Reading the Interface of a Minibinder Against a Phosphoribulokinase/Uridine Kinase Domain

The binder covered a largely helical surface of its target, a phosphoribulokinase/uridine kinase domain-containing protein from the Parcubacteria group. Loops and the target's N-terminal segment bordered the patch.

Target sequence: MDFQDIKFPATLEVTEQTIDISGISDSQKRHYFDFAAEISVFYALQKKPRALVGVCGAAGSGKSVLAEITKYVIRQMGAPFRFEHITLDAFHYTNSYLISHALKDFKGRSDTYDVEKFVDCLKKFKGGEAILFPAYSRKIHEPVESTISIQEEHVLLLVEGQWLLRATGGWGELRKLFDIMYYIDSDADKVRSGVIERHIAGGRNREDAIRQFEKNDLLNYIEITKDSVRADKTLPAYYNL

Starting sequence of the 78-residue minibinder: SSPYTSEETKSMFMRVLSEFLEITGGNLNGPDEEEDELFSSIARKLLKEAGLSEEDNEAETANLLHLFRIYRVKAKMQ

The binder's third helix lay across target residues Phe33, Ser40, Val41, Ala44 and Met77, while its first helix met Leu45 and Lys47. All structures and binding effects were computed, and none was measured. Each variant was compared with the baseline, the best design up to that point.

The first replacement, M77R in the binder's third helix, was predicted to impair binding. The methionine had rested against target Phe3, Arg30 and Phe33. The variant could not be placed reliably, but a positive charge may be unwelcome beside aromatic rings and another arginine.

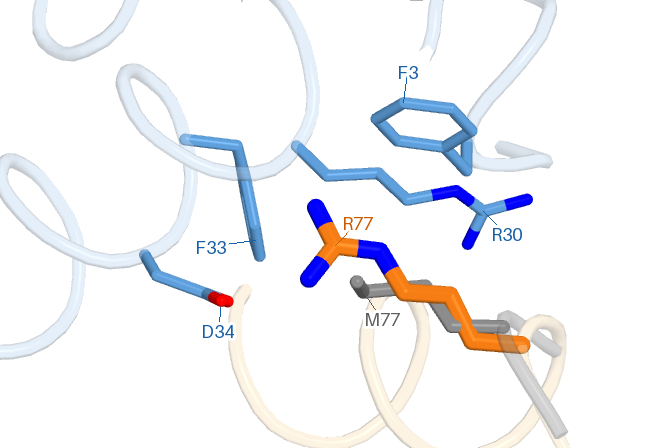
M77R, laid onto the earlier design's pose, near target Phe3, Arg30, Phe33 and Asp34, with the old side chain gray, the new one orange and target residues blue. The close-ups each come from a single predicted structure, whose polar contacts are dashed; a bond that most other predictions lack is treated as absent in the text.

K74L, one turn earlier, gave a predicted loss. The lysine had touched target Phe33 and formed a salt bridge with Asp34. Leucine cannot pair with an acid, which may explain the result, although the variant's pose was uncertain.

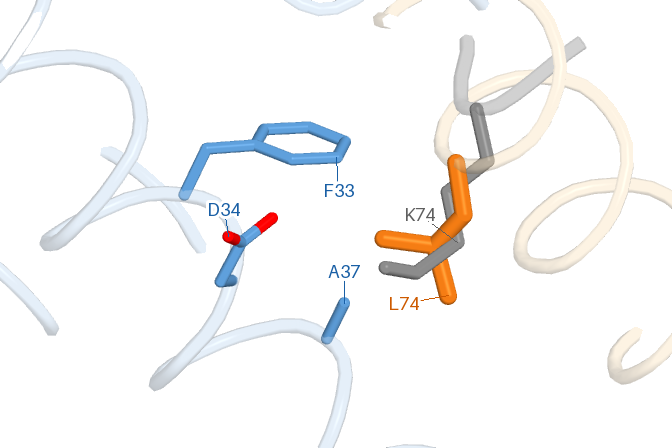
K74L beside target Phe33, Asp34 and Ala37.

In the first helix, T9V was predicted to be tolerated, without a gain. The threonine had contacted target Leu45 and hydrogen-bonded to Lys47. Valine has a similar shape but no hydroxyl, suggesting that the bond was dispensable, though no dependable pose confirmed this.

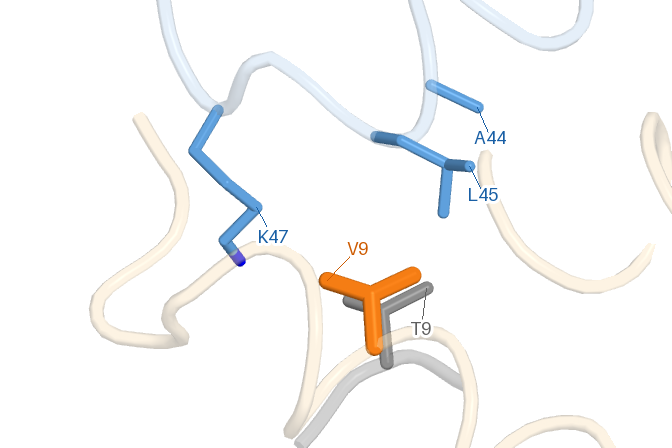
T9V beside target Ala44, Leu45 and Lys47.

Back in the third helix, I70L was predicted to diminish binding. The isoleucine had leaned on target Val41. Leucine's placement was unresolved, but it is equally nonpolar and branches farther from the backbone, so shape probably mattered.

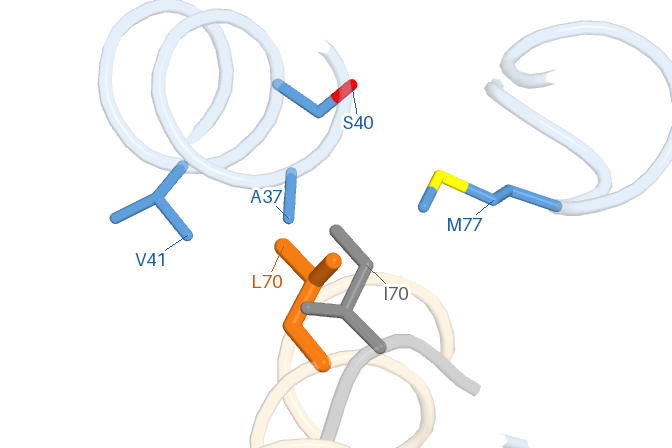
I70L among target Ala37, Ser40, Val41 and Met77.

I70M was predicted to destabilize the complex, again without a trustworthy pose. A long, flexible methionine may have been a poor substitute for the compact isoleucine against target Val41.

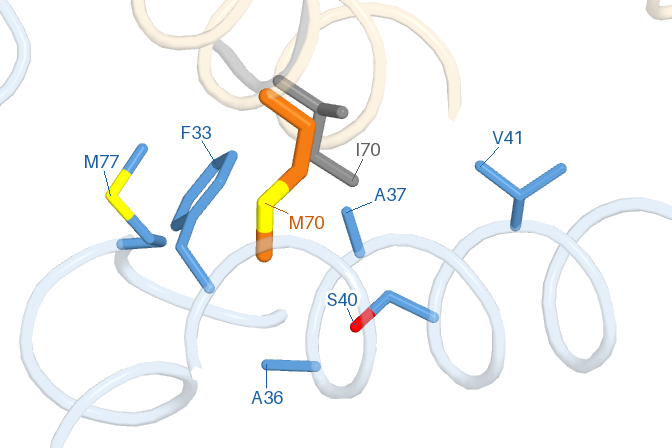
I70M with target Phe33, Ala37, Ser40, Val41 and Met77.

H66Y, also in the third helix, brought a large predicted gain and became the baseline. The histidine had sat against target Ser40, Met77, Ala79 and Pro80, hydrogen-bonding to the Met77 backbone. Tyrosine kept those neighbors, reached Gly78 and Phe81 as well, and bonded to Ser40 instead. Its larger ring probably filled this mostly nonpolar recess better while still offering a polar group to the serine.

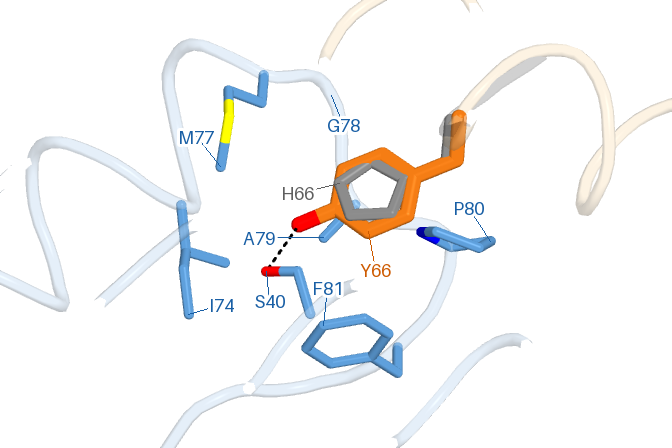
H66Y among target Ser40, Ile74, Met77, Gly78, Ala79, Pro80 and Phe81.

A turn farther along, R69T was predicted to be damaging. The arginine had only grazed target Met77 and Gly78, whereas threonine settled against Met77. The closer contact does not explain the loss, though arginine's reach or charge may have been useful.

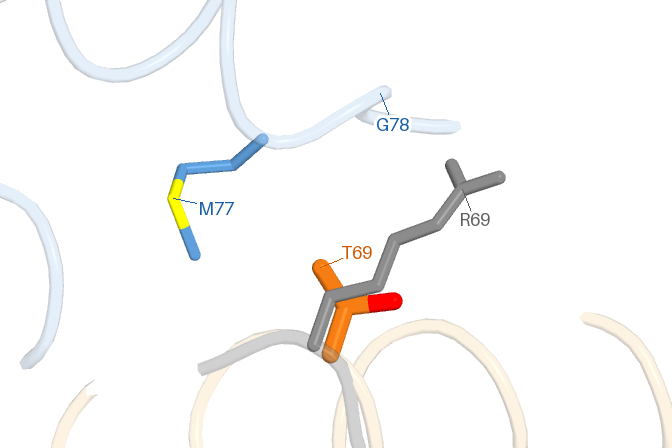
R69T beside target Met77 and Gly78.

Together, P3S and S6A were predicted to improve binding, and both were carried forward. Binder position 3, in a loop, had no lasting target contact before or after. Position 6, in the first helix, lay against target Leu45 as either serine or alanine. Alanine favors helices and suits a nonpolar neighbor, but neither replacement could be credited alone.

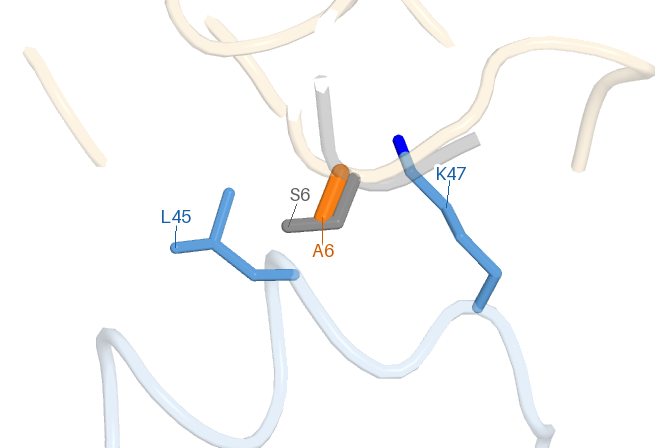
S6A beside target Leu45 and Lys47.

N63T, in the third helix, was predicted to boost binding and joined the baseline. The asparagine had touched target Ala44 and hydrogen-bonded to its backbone, while threonine merely brushed that residue. The contacts leave this gain unexplained, but the bond was evidently not required.

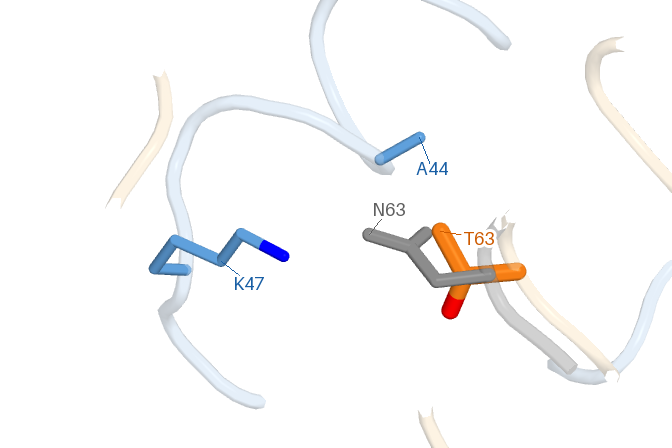
N63T beside target Ala44 and Lys47.

I70V made little predicted difference to binding and was not kept. In this baseline, the isoleucine rested on target Met77. Valine touched both Val41 and Met77, while binder Leu67 lost contact with target Ala44. Unlike leucine and methionine, valine shares isoleucine's branch at the beta carbon, which may be what this position needed.

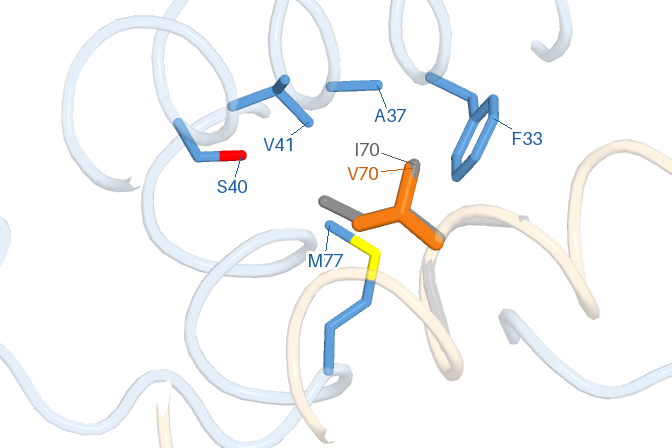
I70V among target Phe33, Ala37, Ser40, Val41 and Met77.

Combining I70Y with R72I was predicted to impair binding severely. Tyrosine spread beyond target Met77 to Phe33, Ala37 and Ser40, hydrogen-bonding to the serine. Binder position 72 went from faint contact with target Asp5 to no consistent contact. Elsewhere, binder Arg69 met target Met77, and binder Lys74 regained its salt bridge with Asp34. The ring may have crowded a site suited to compact residues, but the loss of the arginine could also have contributed.

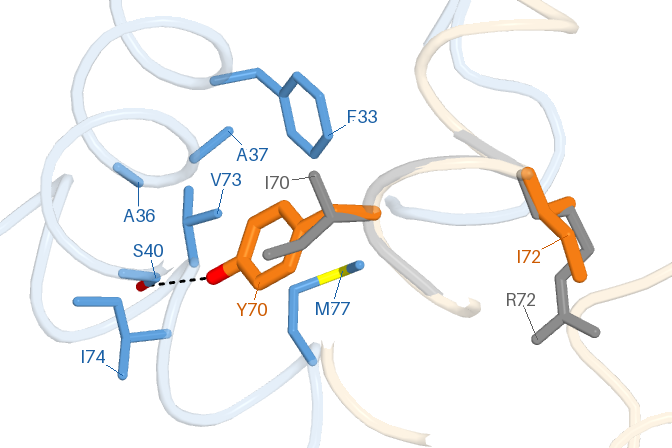
The I70Y, R72I variant near target Phe33, Ala37, Ser40, Ile74 and Met77.

Predicted binding stayed about level with M77Y, and the baseline stood. Like the binder's methionine, tyrosine lay against target Phe3, Arg30 and Phe33, while binder Arg69 and Val73 picked up contact with the target's own Met77. This site apparently had room for a ring without rewarding it.

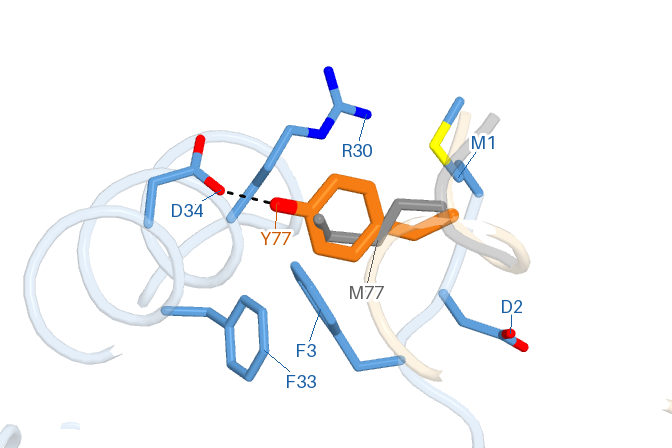
M77Y near target Phe3, Arg30, Phe33 and Asp34.

M77F was predicted to be tolerated, with no advantage. Phenylalanine retained target Arg30 and Phe33 but lost Phe3. Several sizeable, uncharged side chains thus seemed to serve equally well here.

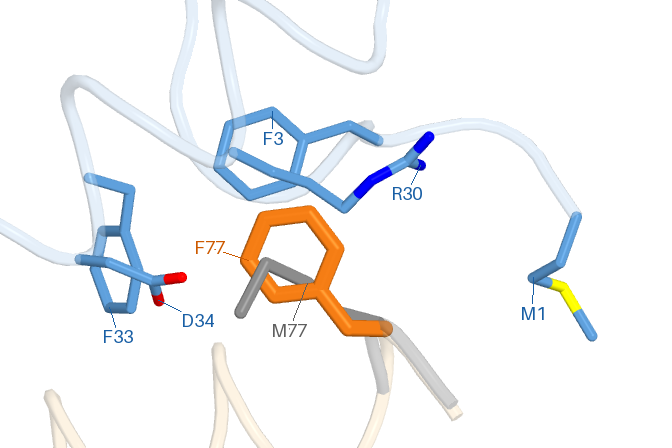
M77F near target Phe3, Arg30, Phe33 and Asp34.

Pairing V73W with M77R produced a large predicted loss. Tryptophan kept the valine's contacts with target Ile6 and Phe33 and added Phe3. Arginine stayed against Phe3 and Arg30, gave up Phe33 and formed a salt bridge with Asp34, while binder Lys76 gained contact with target Met1. Arginine had already been unfavorable alone in the starting design, so the tryptophan's share of the damage was unclear.

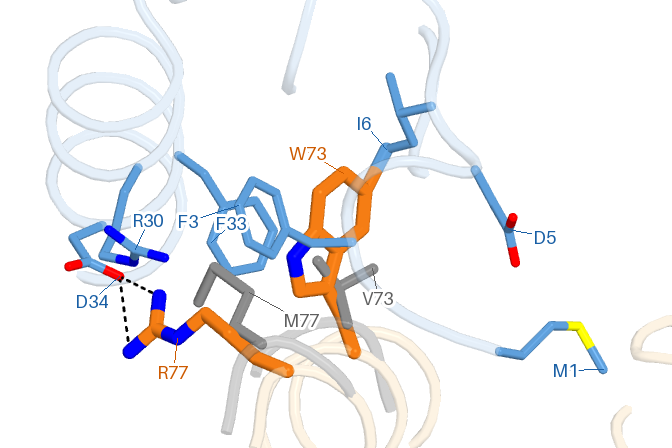
The V73W, M77R variant near target Phe3, Ile6, Arg30, Phe33 and Asp34.

S1M and L28G, both in binder loops, together left predicted binding essentially unchanged and were not retained. The serine had scarcely reached target His154, whereas methionine lay against Tyr43, Lys48 and His154. Position 28 made no persistent target contact in either form. Contacts from a mobile chain end may be worth little, or the replacements may have offset each other.

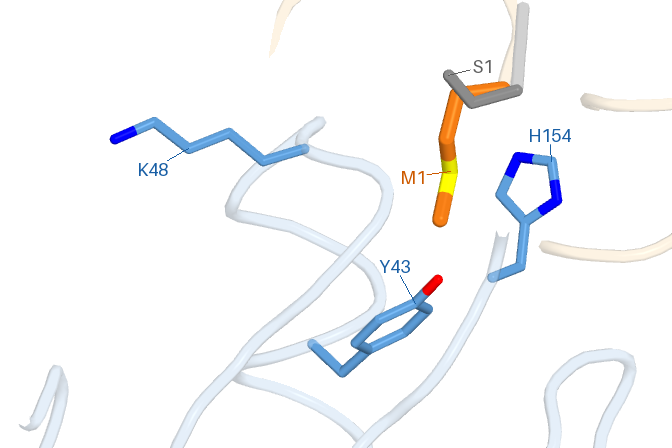
S1M beside target Tyr43, Lys48 and His154.

T9I was predicted to diminish binding. Isoleucine kept the contact with target Leu45 and pressed against Lys47, but lacked threonine's hydrogen bond to it. Since valine had been tolerated without that hydroxyl, the extra bulk was the likelier cause.

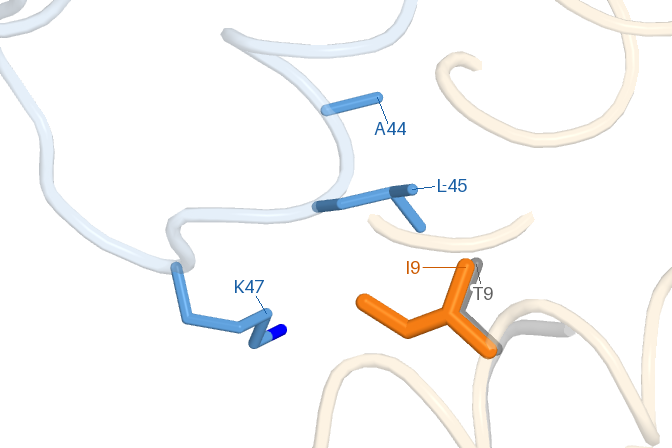
T9I beside target Ala44, Leu45 and Lys47.

The best design overall carried P3S, S6A, N63T and H66Y. It was predicted to bind far better than the starting design, with a confidently modelled interface.

Final sequence: SSSYTAEETKSMFMRVLSEFLEITGGNLNGPDEEEDELFSSIARKLLKEAGLSEEDNEAETATLLYLFRIYRVKAKMQ

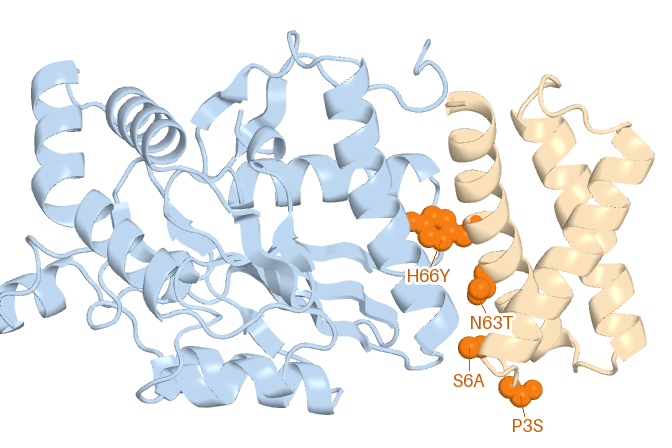
The final complex, with the target pale blue, the binder pale orange and side chains that differ from the start as orange spheres.

Above all, the predictions favored tyrosine at binder position 66, bonded to target Ser40 and nestled against the loop from Gly78 to Phe81. Beside it, they favored compact, beta-branched isoleucine or valine at position 70 and threonine over asparagine at 63. Binder Leu67 covered target Val41 and Ala44, and binder Val73 covered Ile6 and Phe33. Position 77 accepted methionine, phenylalanine or tyrosine near target Arg30 and Phe33. In the first helix, small residues were favored near target Leu45: alanine at 6, tested only alongside serine at 3, and threonine or perhaps valine at 9.

Charged residues completed the modelled interface. Binder Glu60 and Lys76 paired with target Lys47 and Asp5, respectively, binder Arg69 bonded to the backbone of target Met77, and binder Lys74 lay against Phe33. The predictions argued against threonine at 69, leucine at 74, arginine at 77, isoleucine at 9, and leucine, methionine or possibly tyrosine at 70. They favored side chains that fitted each site, and added contacts alone were no guarantee of a gain.